Side-chain swaps in a minibinder against a DUF3127 protein

The target is a DUF3127 domain-containing protein from Oscillospiraceae: MKVIGFRKSSFKGDDGQTVSGVNLFLTEKCEKGEGQSCDRVYITDQRLTACGYTPKIGDEVKLEYNRYGKCSGVRLAKF

The starting binder is an 89-residue helical minibinder: STERKIKKIFKNIKKKVKKKFKKAKKKLKKLGPKEVDKEIIAVAKGLLKEFEDKLKAVGADDDQVDIVMAYVDDVIEEVLDEVLAEIDN

The two are predicted to dock like this:
């Protein structure tokens, strides 16, 4: 999937705790259709650091999933 | 407000996940490796569904759900790492 955009986004709790991270906007060719298929994925800064990925427009990436099906990481597909 | 209701859910995430896995840990110590993995998946899926349902019920939008649920997943992974380390003893 190709990164076509990203947006920083956060949530602040009552006690000053925050969740910070990035929405990735991703495309791939729409198989059996026309144009591009689009996805939005939110990944925390903690997860980006753990997988060593820094968002950049035009990156070809692969999404990683944990054993219960949640997206848990992102890495460059052509490393 | 929706924001206030989401913040109430948010502040309870760590406590609830820890409590759920603390209860599961006692059972997990008595199980074989394959049964441990199945129980962990069941507990994690149950927590993810519960929090997602609560957020939607109070009117969280897709962005708010995604951010908070990513945090829930991070908390589950942290607690799971602790539980797995303790089971080896």

The site spans several target strands and nearby loops. The binder's first helix meets target Phe11, its second meets target Arg67 and Tyr68, and its third covers target Val19 and Tyr42, with acidic side chains reaching target Arg7, Arg40 and Arg47. All structures and outcomes here are computed predictions, unverified by measurement.

Each variant is compared with the parent sequence, the best design up to that point. Residues belong to the binder unless marked as the target's.

Q: Ala70, in the third helix, rests against target Tyr42. What is the expected outcome of tyrosine in its place?

A: Binding is likely impaired. The ring reaches target Ile43, Thr44 and Arg47 and hydrogen bonds to the target Cys71 backbone, but contacts elsewhere with target Arg67 and Tyr68 are lost. Its bulk may push the binder off that loop.

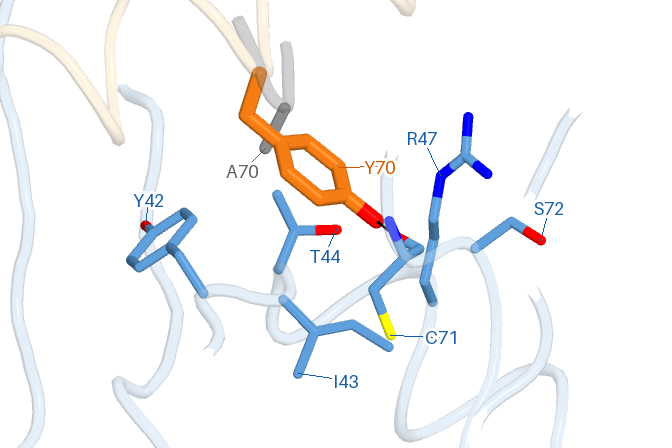
Tyrosine (orange) in place of Ala70 (gray), with target residues (blue) including Tyr42, Thr44 and Arg47. In every panel, a dashed line is a polar contact in that particular model; the text counts only contacts that most of the models share.

Q: What happens with valine in place of Ile41, which touches target Arg67 from the second helix?

A: Predicted binding is roughly unchanged, and the parent sequence stays. Valine keeps the contact, so isoleucine's extra carbon seems dispensable.

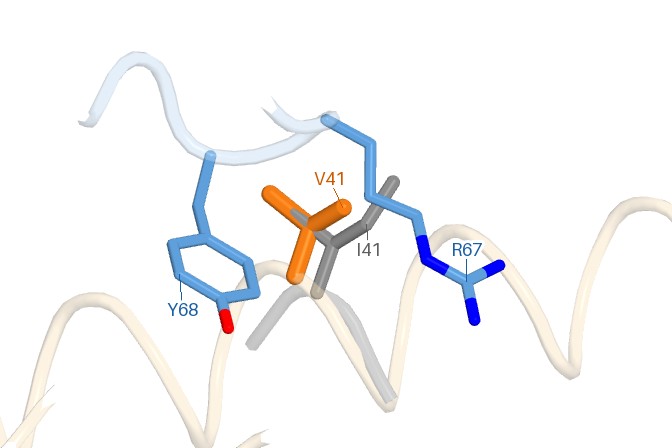
Valine in place of Ile41, beside target Arg67 and Tyr68.

Q: With leucine in place of Ala70, over target Tyr42, how well does the variant bind?

A: Probably less well than before. Leucine also reaches target Ile43 and Thr44, while Lys45 loses target Tyr68 and Asp73 loses its hydrogen bond to target Asn66. Space here appears limited.

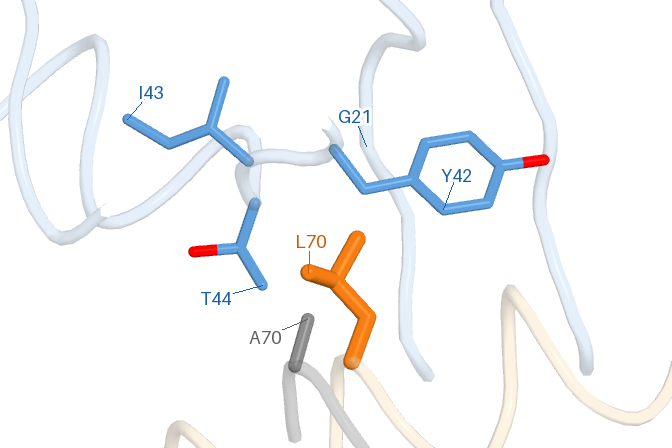
Leucine in place of Ala70, near target Tyr42, Ile43 and Thr44.

Q: Asp73, in the third helix, forms a salt bridge with target Arg47, hydrogen bonds to target Asn66 and Tyr68, and touches target Lys70. Should isololeucine take its place?

A: Yes; it is predicted to boost binding and enters the parent sequence. Isoleucine keeps only the target Lys70 contact. Glu77 trades a hydrogen bond to target Asn66 for a salt bridge with target Arg67, and Asp63 gains hydrogen bonds to target Ser9 and Asn23. Stripping water from the aspartate may cost more than its polar contacts repay.

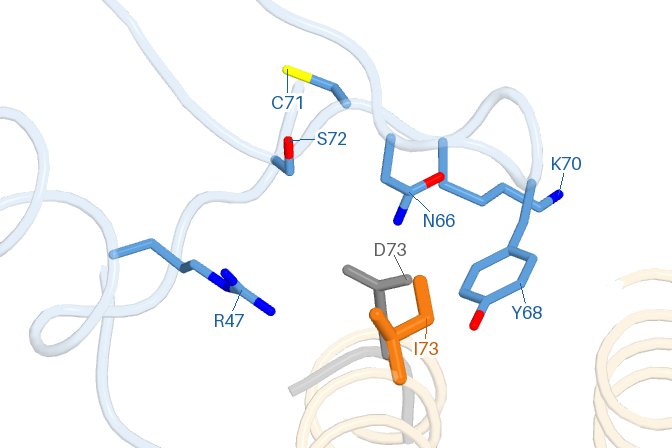
Isoleucine in place of Asp73, near target Arg47, Asn66, Tyr68 and Lys70.

Q: What is expected of serine in place of neighboring Asp74, which forms a salt bridge with target Arg47?

A: Binding is likely comparable, and aspartate stays. Serine finds no lasting partner, suggesting that this bridge contributes little.

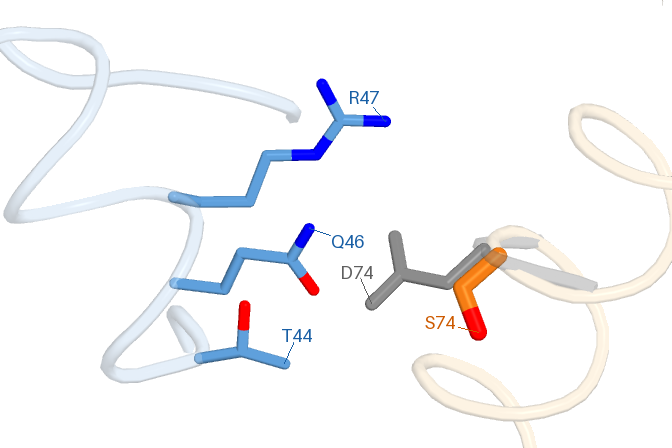
Serine in place of Asp74, near target Thr44, Gln46 and Arg47.

Q: Ala44, in the second helix, touches target Tyr68; Ile67, in the third, touches target Ser9, Ser10, Phe11, Val19 and Tyr42. What happens with glycine in place of Ala44 and proline in place of Ile67?

A: Predicted binding improves, and both swaps are carried forward. Glycine only grazes target Tyr68, while proline keeps isoleucine's partners. Asp62 takes over the salt bridge with target Arg40 from Asp63, which also loses its hydrogen bonds to target Ser9 and Asn23. Proline often strains a helix, but smaller residues may allow a closer fit here. Neither swap can be credited alone.

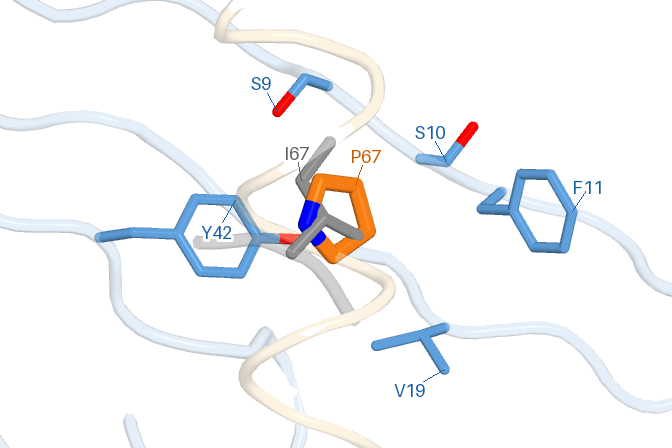
Proline in place of Ile67, among target Ser9, Ser10, Phe11, Val19 and Tyr42.

Q: Ile6, in the first helix, leans on target Phe11; Ile40, in the second, skims target Arg67 and Tyr68. How well does a variant bind with lysine in place of Ile6 and tyrosine in place of Ile40?

A: Probably far less well. Lysine makes no stable contact, tyrosine remains peripheral, and Ile76 and Glu77 lose contacts with target Tyr68 and Arg67, respectively. Lost nonpolar cover on target Phe11, crowding at position 40, or both could be responsible.

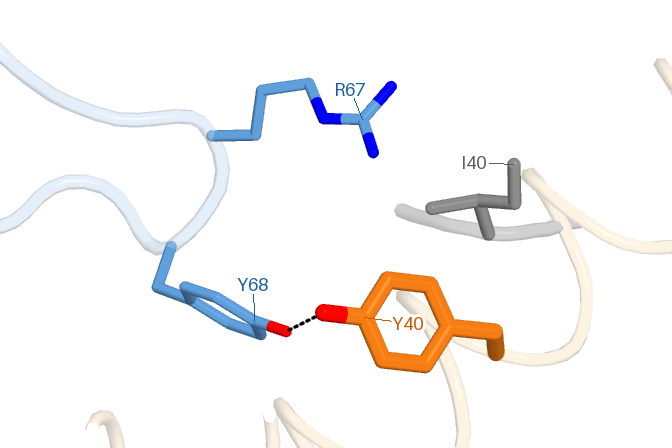
Tyrosine in place of Ile40, near target Arg67 and Tyr68.

Q: Should tryptophan in place of Ala70, which sits on target Tyr42, go forward?

A: No; it is predicted to undermine binding. The large ring extends to target Thr44, Arg47, Lys70 and Ser72, but Pro67 loses target Ser9, and hydrogen bonds to target Asn23 and Gln17 disappear. As with tyrosine and leucine, bulk seems to disturb the surrounding fit.

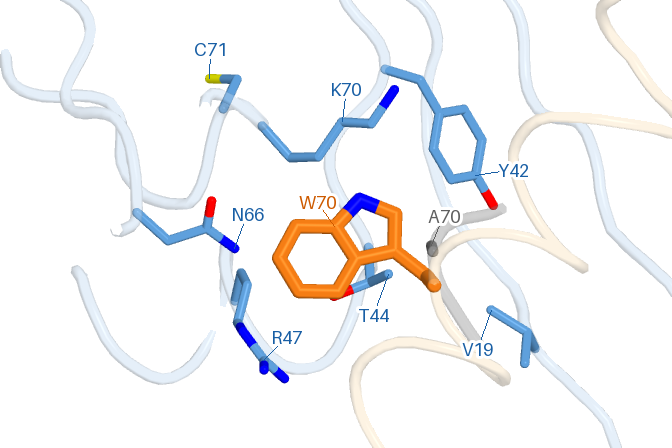
Tryptophan in place of Ala70, near target Tyr42, Thr44, Arg47 and Lys70.

Q: What is the outlook for valine in place of Ala24, a first-helix residue with no regular target contact?

A: Binding is likely comparable, and the swap is left behind. Valine also lies away from the target, which probably explains the indifference.

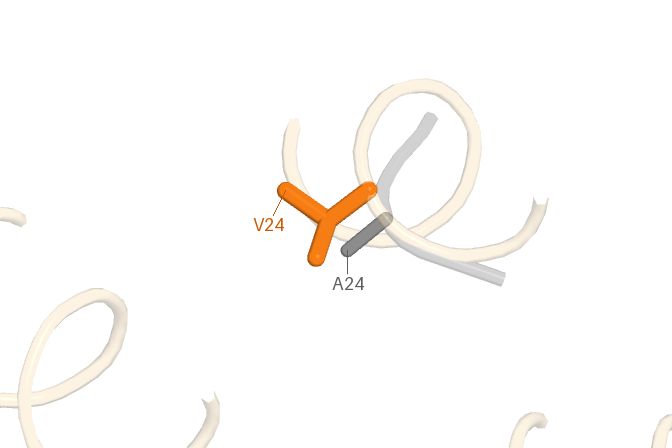
Valine in place of Ala24, with no target residue close enough to draw.

Q: What happens with arginine in place of Lys11, in the first helix and without a stable target partner?

A: Predicted binding hardly changes, so lysine stays. Arginine forms a salt bridge with target Asp14, but competition from water may leave little net gain.

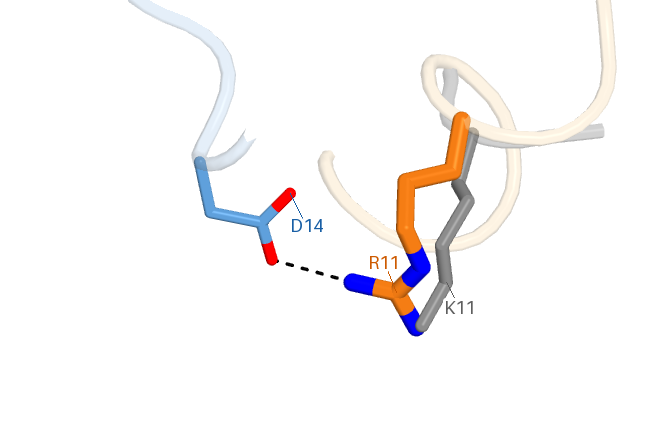
Arginine in place of Lys11, beside target Asp14.

Q: Lys14, a turn further along, also lacks a consistent target contact. With valine in its place, how well does the variant bind?

A: Probably about as well as before, and the parent sequence stands. Valine makes no lasting contact either, so this position seems to matter little.

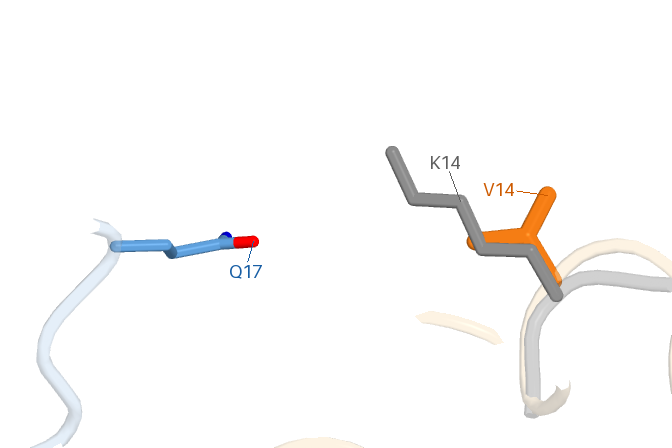
Valine in place of Lys14, near target Gln17.

Q: Should glutamate go in place of Asp62, which lies against target Arg40 and forms a salt bridge with it from the third helix?

A: It is optional; predicted binding seems unaffected, and aspartate stays. Glutamate preserves both interactions, suggesting that either length suits the flexible arginine.

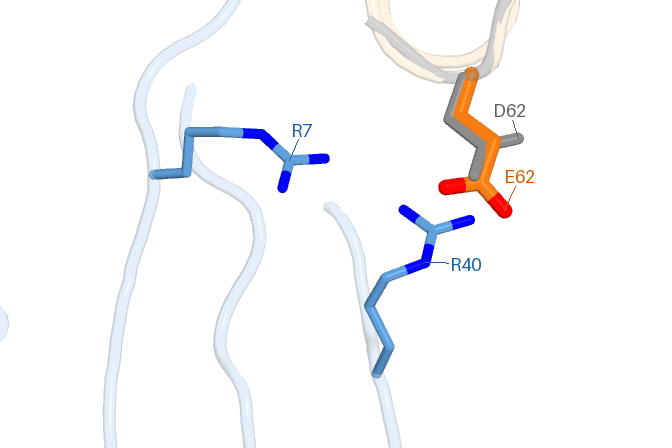
Glutamate in place of Asp62, near target Arg7 and Arg40.

Q: Gly44 grazes target Tyr68, and third-helix Val65 has no persistent target contact. What is expected with alanine in place of Gly44 and isoleucine in place of Val65?

A: Binding is likely impaired. Alanine restores fuller contact with target Tyr68, while isoleucine gains no partner. The methyl group may hold that ring away, or Ile65 may disturb the binder's own packing; this variant cannot separate the two.

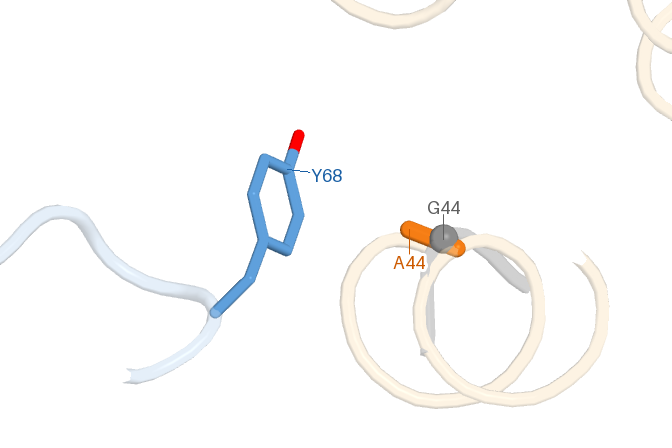
Alanine in place of Gly44, beside target Tyr68.

Q: Ala70 touches target Tyr42, and Ile73 touches target Lys70. What happens with isoleucine in place of Ala70 and phenylalanine in place of Ile73?

A: Predicted binding gets much weaker. No reliable bound arrangement emerges, so the new contacts are unknown. Crowding would fit the other results at position 70, though phenylalanine may contribute.

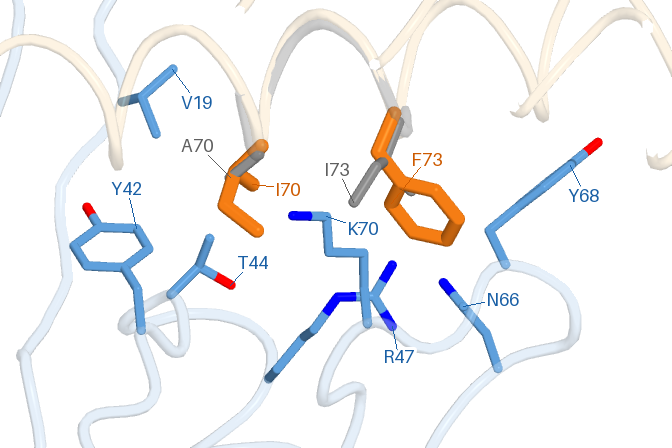
Isoleucine in place of Ala70 and phenylalanine in place of Ile73, with target Tyr42, Arg47, Tyr68 and Lys70.

Q: Pro67 nestles among target Ser9, Ser10, Phe11, Val19 and Tyr42. With phenylalanine in its place, how well does the variant bind?

A: Probably far less well. Phenylalanine keeps those partners except target Val19, and Asp62 loses its hold on target Arg40. The aromatic ring is plausibly too large for the helix to settle against the strands.

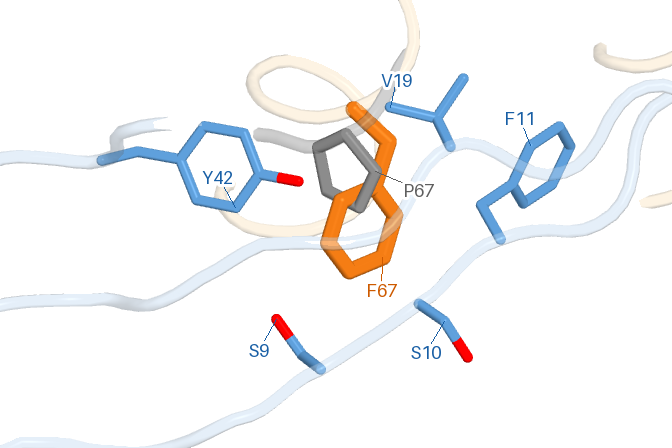
Phenylalanine in place of Pro67, among target Ser9, Ser10, Phe11, Val19 and Tyr42.

Q: Should leucine go in place of Ile40, which lightly brushes target Arg67 and Tyr68?

A: No; it is expected to weaken binding. Leucine brushes only target Tyr68. Glu77 loses its salt bridge with target Arg67 and hydrogen bond to target Tyr68, and Pro67 loses target Ser9. Isoleucine's shape may support the interface indirectly, by positioning the helices.

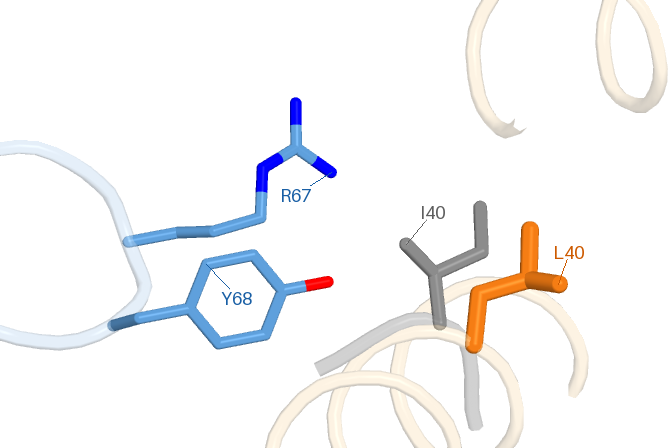
Leucine in place of Ile40, near target Arg67 and Tyr68.

Q: Asp66, in the third helix, hydrogen bonds to target Asn23, forms a salt bridge with target Arg40 and touches target Tyr42. What is the expected outcome of glycine in its place?

A: Binding is likely improved, and the swap is kept. Glycine only skims target Tyr42, but Asp63 gains a hydrogen bond to target Asn23 and a backbone hydrogen bond with target Ser9, and Leu48 meets target Lys70. Removing the side chain may relieve crowding or repulsion among neighboring acidic residues.

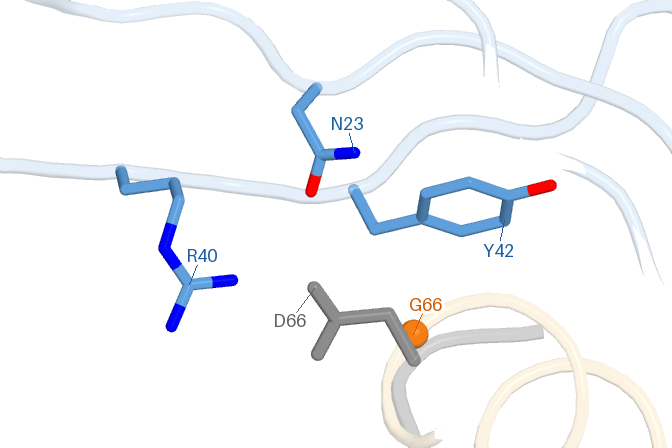
Glycine in place of Asp66, near target Asn23, Arg40 and Tyr42.

The best design overall carries Gly44, Gly66, Pro67 and Ile73, and is predicted to bind far better than the starting binder: STERKIKKIFKNIKKKVKKKFKKAKKKLKKLGPKEVDKEIIAVGKGLLKEFEDKLKAVGADDDQVGPVMAYVIDVIEEVLDEVLAEIDN

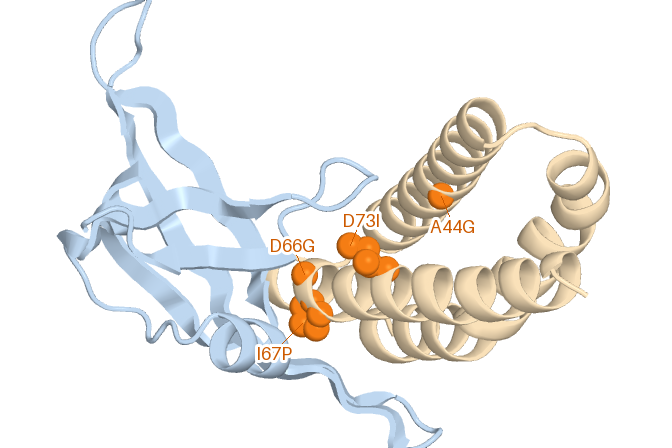
The final complex, with the target pale blue, the binder pale orange and side chains that differ from the start as orange spheres.

The predictions favor a compact third-helix face against target Val19 and Tyr42: glycine at 66, proline at 67 and alanine at 70, with nonpolar isoleucine at 73 beside target Lys70. Glycine at 44 belongs to the favored combination, though its own contribution is unresolved. Around this center, Ile6, Phe10 and Val68 give target Phe11 nonpolar cover, and Leu48 and Ile76 do the same for target Tyr68. Acidic residues at 62, 63 and 77 pair with target arginines, while the charge at 74 appears dispensable.

The predictions disfavor larger side chains at 70, phenylalanine at 67 and the tested replacements of Ile40, and possibly a charge at 6. On this target they reward a close fit over extra contacts made with bulk.